Q: A methionine on one of the target's loops meets two binder helices at once. What are these proteins?

A: The target is a DUF2147 domain-containing protein from Mesorhizobium, and its partner is a helical minibinder of 77 residues. Every structure and outcome here comes from a model's prediction and scoring of the interface, unconfirmed by experiment.

Q: Then these are the starting sequences.

Target: MAACIFALPAKADPTHWIGDTVALRIMERGIICSAGPISLSLDGDALKAKLTASGIELSGALKSNETLEMNGRKGARIYNFTGKREKDLLRGSWIDAGSGCGGTWRAKPDDQATKAN

Binder: VSNMSLPEFMEREVDEHKRRAEKKVKKGKMSEAEYRKVLTEMADMLDESLEELKKQDMEKEYKAFKKLRDKLRKEAQ

Here is the predicted structure of the unmutated complex.
């Protein structure tokens, strides 16, 4: 009996990231822009994120050149997040075409969430 | 789909605010001195954004915002 046992490649577990968004003070007084914590999961090249204060969800991808894009919409808010991965840092900029707001964001590995698998 | 960068988005917002102020000048509701103050106030707000972009090491965005801020200050002179 020939023992042809091939182990399937183990799929890498998703990594989890935690960080913050920052709203830039851009225009006239009276424009109030929301910013706050963000959480992300990276599963292969698939990105999912949540703006934890508002509950708004984003989805997108990390490309082979380490750039990323995520989009999400809830009501009048229309988010586009862009950025890149630099080792243990995800960072970039965002706009909300619905509110006219924009800013920056960054996230680092959330070791507790990843280890809790 | 509109994939606009943060600097492109900011420039559009600045241009729209300028257009609104220019309308008021044409209607006689704002003086030239008040218009220059609007430009200066926008440049001052961009200074705050530049501080944050520098802190975050966002070099490409910093350079683009600085160019826009400098243009506004020159126009306000």

The methionine is target M27. Nearby, binder E48 forms a salt bridge with target R25. What does the replacement E48H do?

A: The score hardly moves, so the starting design remains the incumbent, the best so far. Histidine finds no lasting partner, which suggests the bridge is dispensable.

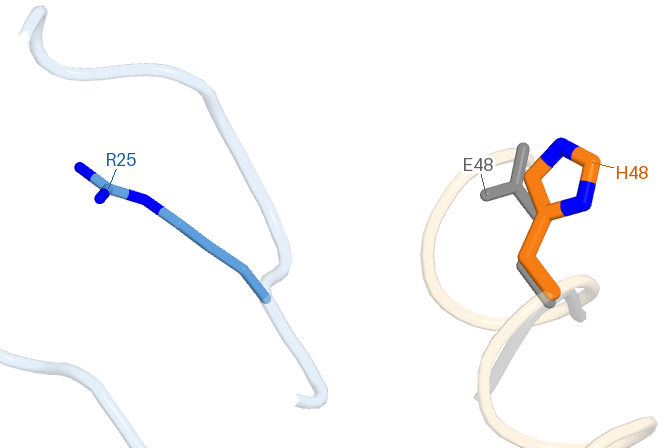
E48H beside R25, with the old side chain gray, the new one orange and target residues blue. In every panel, a dashed line is a polar contact in that particular model; the text follows the consensus of the predictions, so the two can differ.

Q: Next come M10F and Q56A. Binder M10 grazes target I26 and M27, while Q56 hydrogen-bonds to target R91 and R106.

A: This variant is superior by the score and becomes the incumbent. F10 lies against target L24, R25 and I26, and A56 keeps only the backbone bond to R91. The ring plausibly covers this largely hydrophobic stretch better, though neither replacement is tested alone.

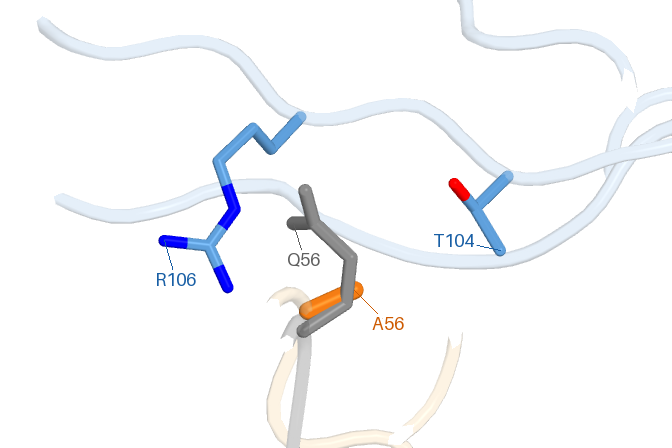
Q56A with target T104 and R106.

Q: Binder E13 now touches target I26 and pairs with R29. What about reversing its charge with E13K?

A: Binding is predicted to be tighter, and K13 is carried forward. It forms a salt bridge with target E28 and a hydrogen bond to the backbone of G100. A long, positive side chain probably suits this spot because it can serve both an acid and a carbonyl.

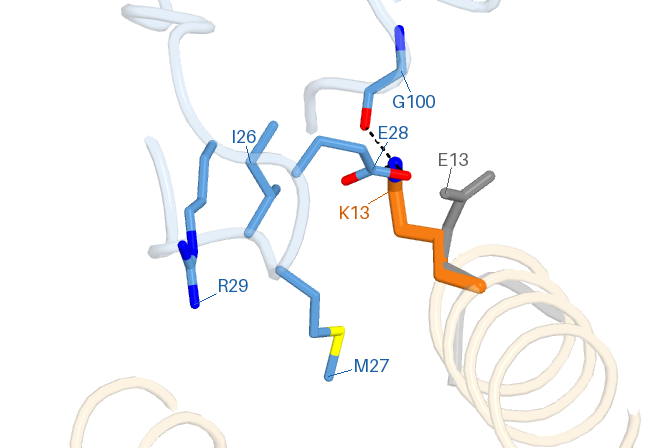
E13K with target I26, M27, E28, R29 and G100.

Q: Binder L6 rests on target S93, G102 and G103. How does L6P fare?

A: It is far inferior by the score and is dropped. The model cannot place the binder with confidence. Glycines leave a strand's surface open for a leucine to cover; proline probably reaches too little of it and may also disturb the first helix.

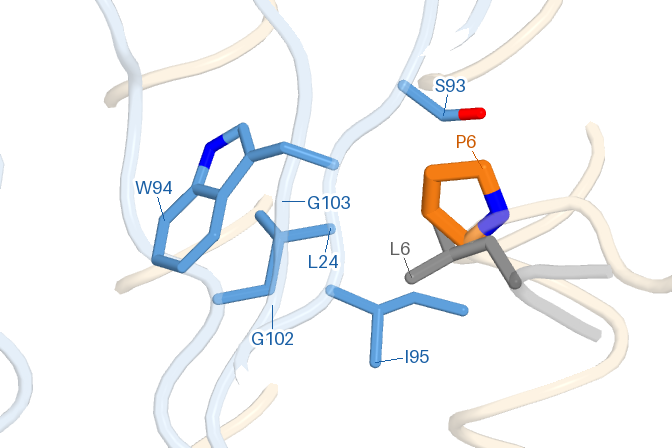
L6P with target L24, S93, W94, I95, G102 and G103.

Q: Binder M45 touches target R25 and M27, and M58 touches G92. What follows from M45V with M58L?

A: The pair is predicted to bind more tightly, giving a new incumbent. V45 adds target I26, L58 adds R91 and T104, and binder E41 gains a bridge to R29. Branched, less flexible side chains may fit more snugly, but the credit cannot be divided.

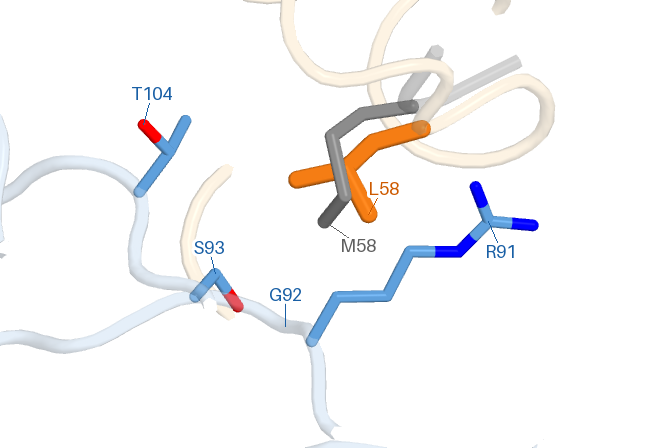
M58L with target R91, G92, S93 and T104.

Q: Binder E52 lies against target V22 and L24, both hydrophobic. And E52I?

A: It scores about level, and the incumbent stays. Isoleucine touches the same residues, so glutamate's carbon stem may already supply what is useful.

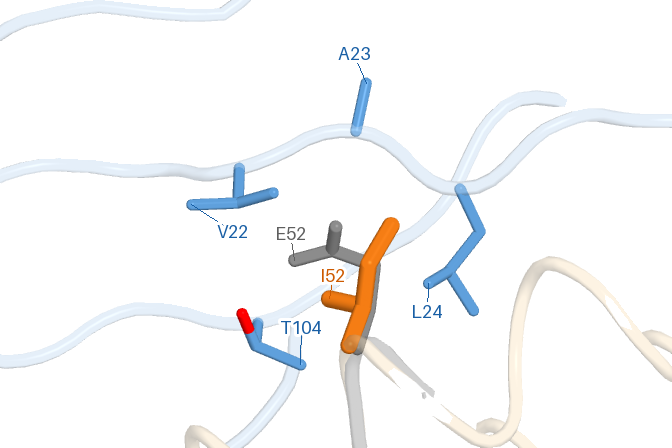
E52I with target V22, A23, L24 and T104.

Q: What about E41D with L46M? Binder E41 has that bridge to target R29, and L46 touches M27.

A: Predicted binding is weaker, so neither is kept. D41 sits near the like-charged target E28, M46 shifts to I26, and binder K13 loses its bridge to E28. Repulsion or altered packing around M27 could be responsible.

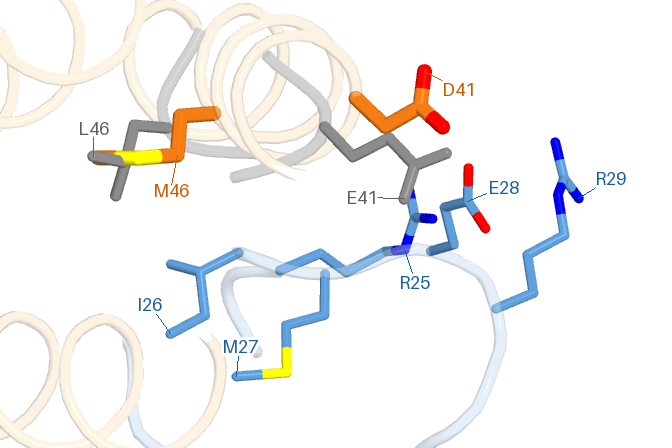
L46M and E41D with target R25, I26, M27, E28 and R29.

Q: Binder A56 touches target T104, and L58 meets R91, G92 and T104. How do A56V and L58F do together?

A: They are inferior by the score and are set aside. F58 keeps leucine's partners, V56 trades T104 for a backbone bond to R91, and binder D57 loses its bridge to R91. The added bulk may crowd this corner.

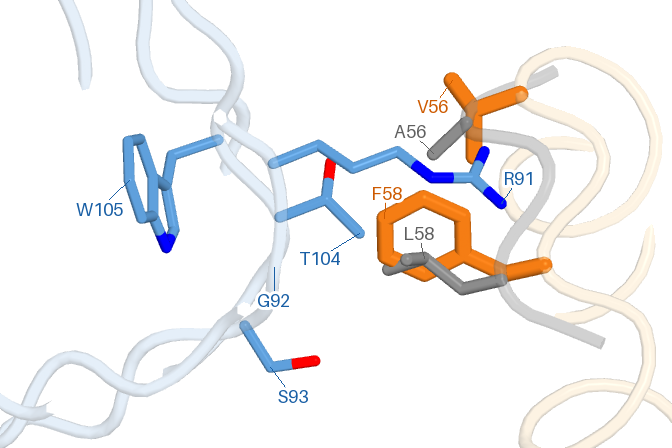
L58F and A56V with target R91, G92, S93, T104 and W105.

Q: E52I returns, now with E16R. Binder E52 still lies on target V22 and L24, while E16 has no regular partner.

A: Predicted binding is essentially unchanged, as is the incumbent. I52 keeps the same neighbors and R16 bridges to target E28. Since E52I alone is also neutral, the bridge seems to add little, perhaps because binder K13 already serves E28.

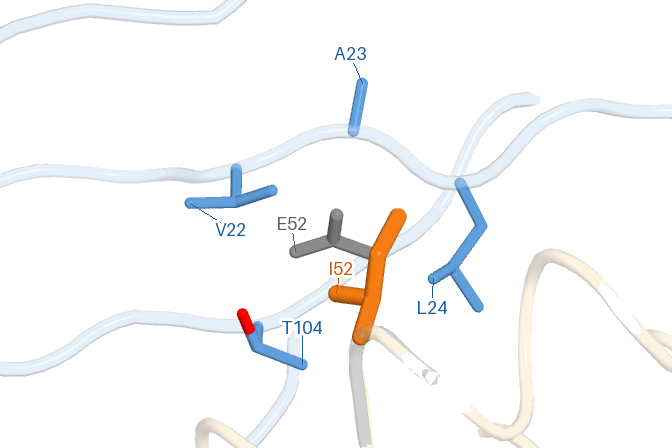
E52I with target V22, A23, L24 and T104.

Q: Binder E48 leans on and pairs with target R25, and E52 covers V22 and L24. What of E48R plus E52D?

A: The result is close to a tie, and the incumbent holds. R48 still leans on R25 despite their like charges, and D52 keeps only L24. Water may screen the repulsion.

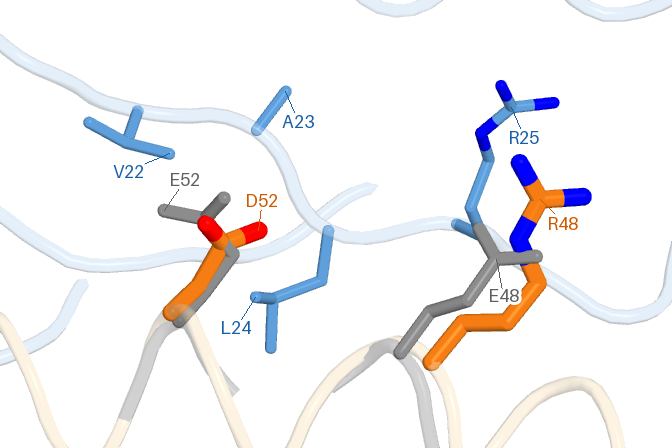
E52D and E48R with target V22, A23, L24 and R25.

Q: Binder D57 lies against target R91 in a salt bridge. Does D57Q matter?

A: Not appreciably by the score, so D57 stays. Glutamine hydrogen-bonds to R91 instead, which apparently suffices. Losing this bridge is therefore unlikely to explain the A56V and L58F result alone.

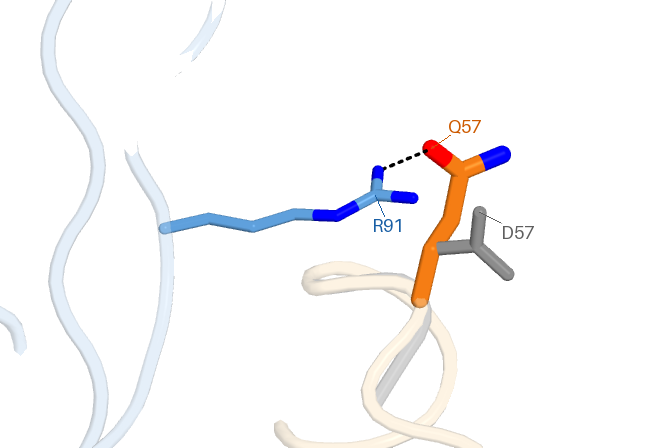
D57Q with target R91.

Q: And E41S, at the binder's salt bridge to target R29?

A: It is predicted to bind about as tightly and is not adopted. Serine makes no persistent contact, so this bridge also looks optional. The setback from E41D with L46M more likely reflects aspartate's placement or the methionine.

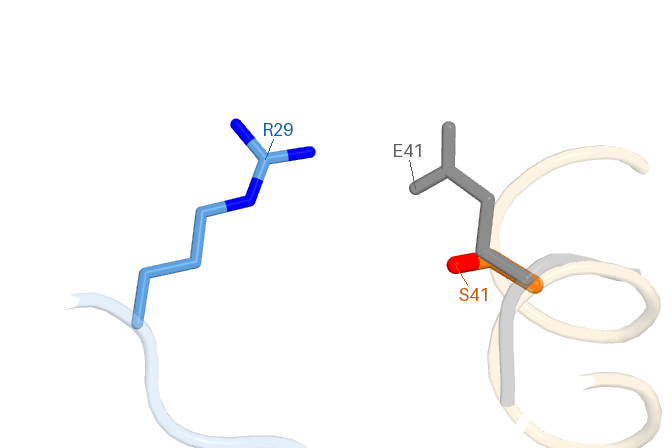
E41S with target R29.

Q: Binder M4 only brushes target I95, and L53 brushes T104. What do M4L and L53M bring?

A: No real change in the score, and no new incumbent. L4 stays marginal, near target N80 and I95, while M53 settles against L24 and T104. The contacts do not explain why that extra packing earns nothing.

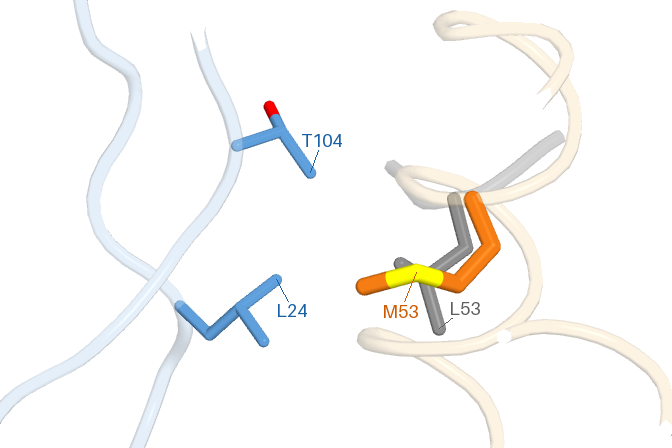
L53M with target L24 and T104.

Q: Binder H17 rests against target M27. How about H17N?

A: The variant scores much like the incumbent, which stands. Asparagine only skims M27, but binder F10, M42, V45 and L46 probably cover it well enough.

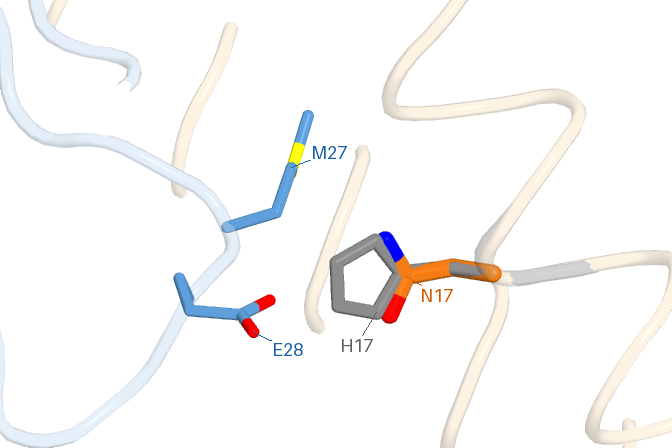
H17N with target M27 and E28.

Q: Binder S49 touches target L24. What happens with S49W?

A: Predicted binding is far weaker, and serine stays. Tryptophan reaches target L24, R25, I26, G102 and G103 and hydrogen-bonds to the R25 backbone. However, binder L6 loses G102 and G103, and F9 loses G100. The large ring seems to wedge the first helix off its site.

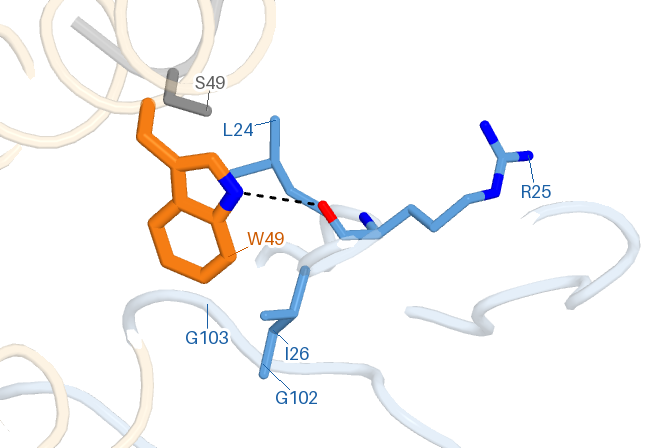
S49W with target L24, R25, I26, G102 and G103.

Q: Binder L6 covers target S93, I95, G102 and G103, while E61 skims S93. What about L6N with E61F?

A: By the score this variant is far inferior, and it is discarded. N6 hydrogen-bonds to target T82 and S93 but leaves I95 and the glycines, F61 touches S93, and binder K13 loses its links to E28 and G100. Given L6P, losing leucine is the likely cause, though F61 may contribute.

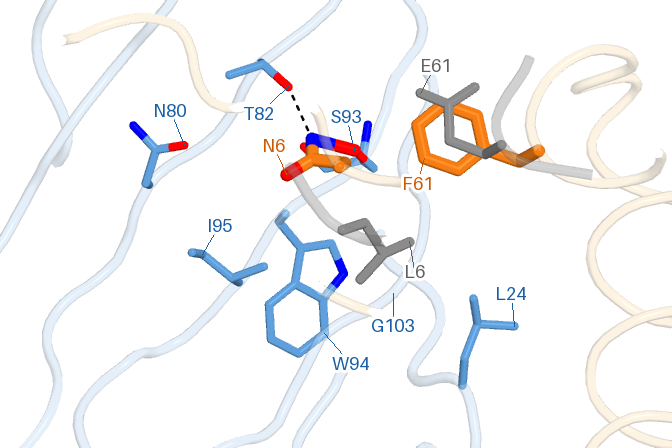
L6N and E61F with target L24, N80, T82, S93, W94, I95 and G103.

Q: Which design is best overall?

A: The one carrying M10F, E13K, M45V, Q56A and M58L. It is far superior to the start by the score, and its interface is predicted with confidence.

Its sequence: VSNMSLPEFFERKVDEHKRRAEKKVKKGKMSEAEYRKVLTEMADVLDESLEELKKADLEKEYKAFKKLRDKLRKEAQ

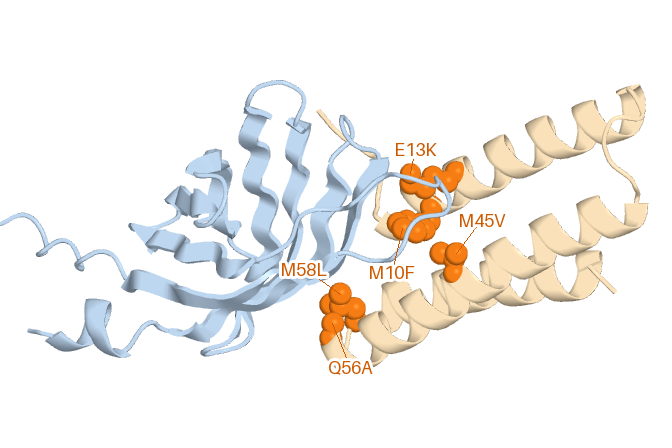
The final complex, with the target pale blue, the binder pale orange and side chains that differ from the start as orange spheres.

Q: What does this target want from a binder?

A: The predictions favor hydrophobic cover in two places: binder L6 and F9 over the strands around target I95 and G100 to G103, and binder F10, M42, V45 and L46 around the loop from L24 to M27. They favor lysine at binder position 13, reaching target E28 and G100. Near target R91, G92 and T104, compact A56 and L58 do well, although they, like F10 and V45, are only tested in pairs.

Binder positions 16, 17, 48, 52 and 57 tolerate the replacements tried, and the bridges to target R25, R29 and R91 each appear expendable. The predictions disfavor proline and probably polar residues at position 6, a large ring at 49, added bulk at 56 and 58 together, and D41 combined with M46. New contacts seem to count for little if they push L6 off its glycines.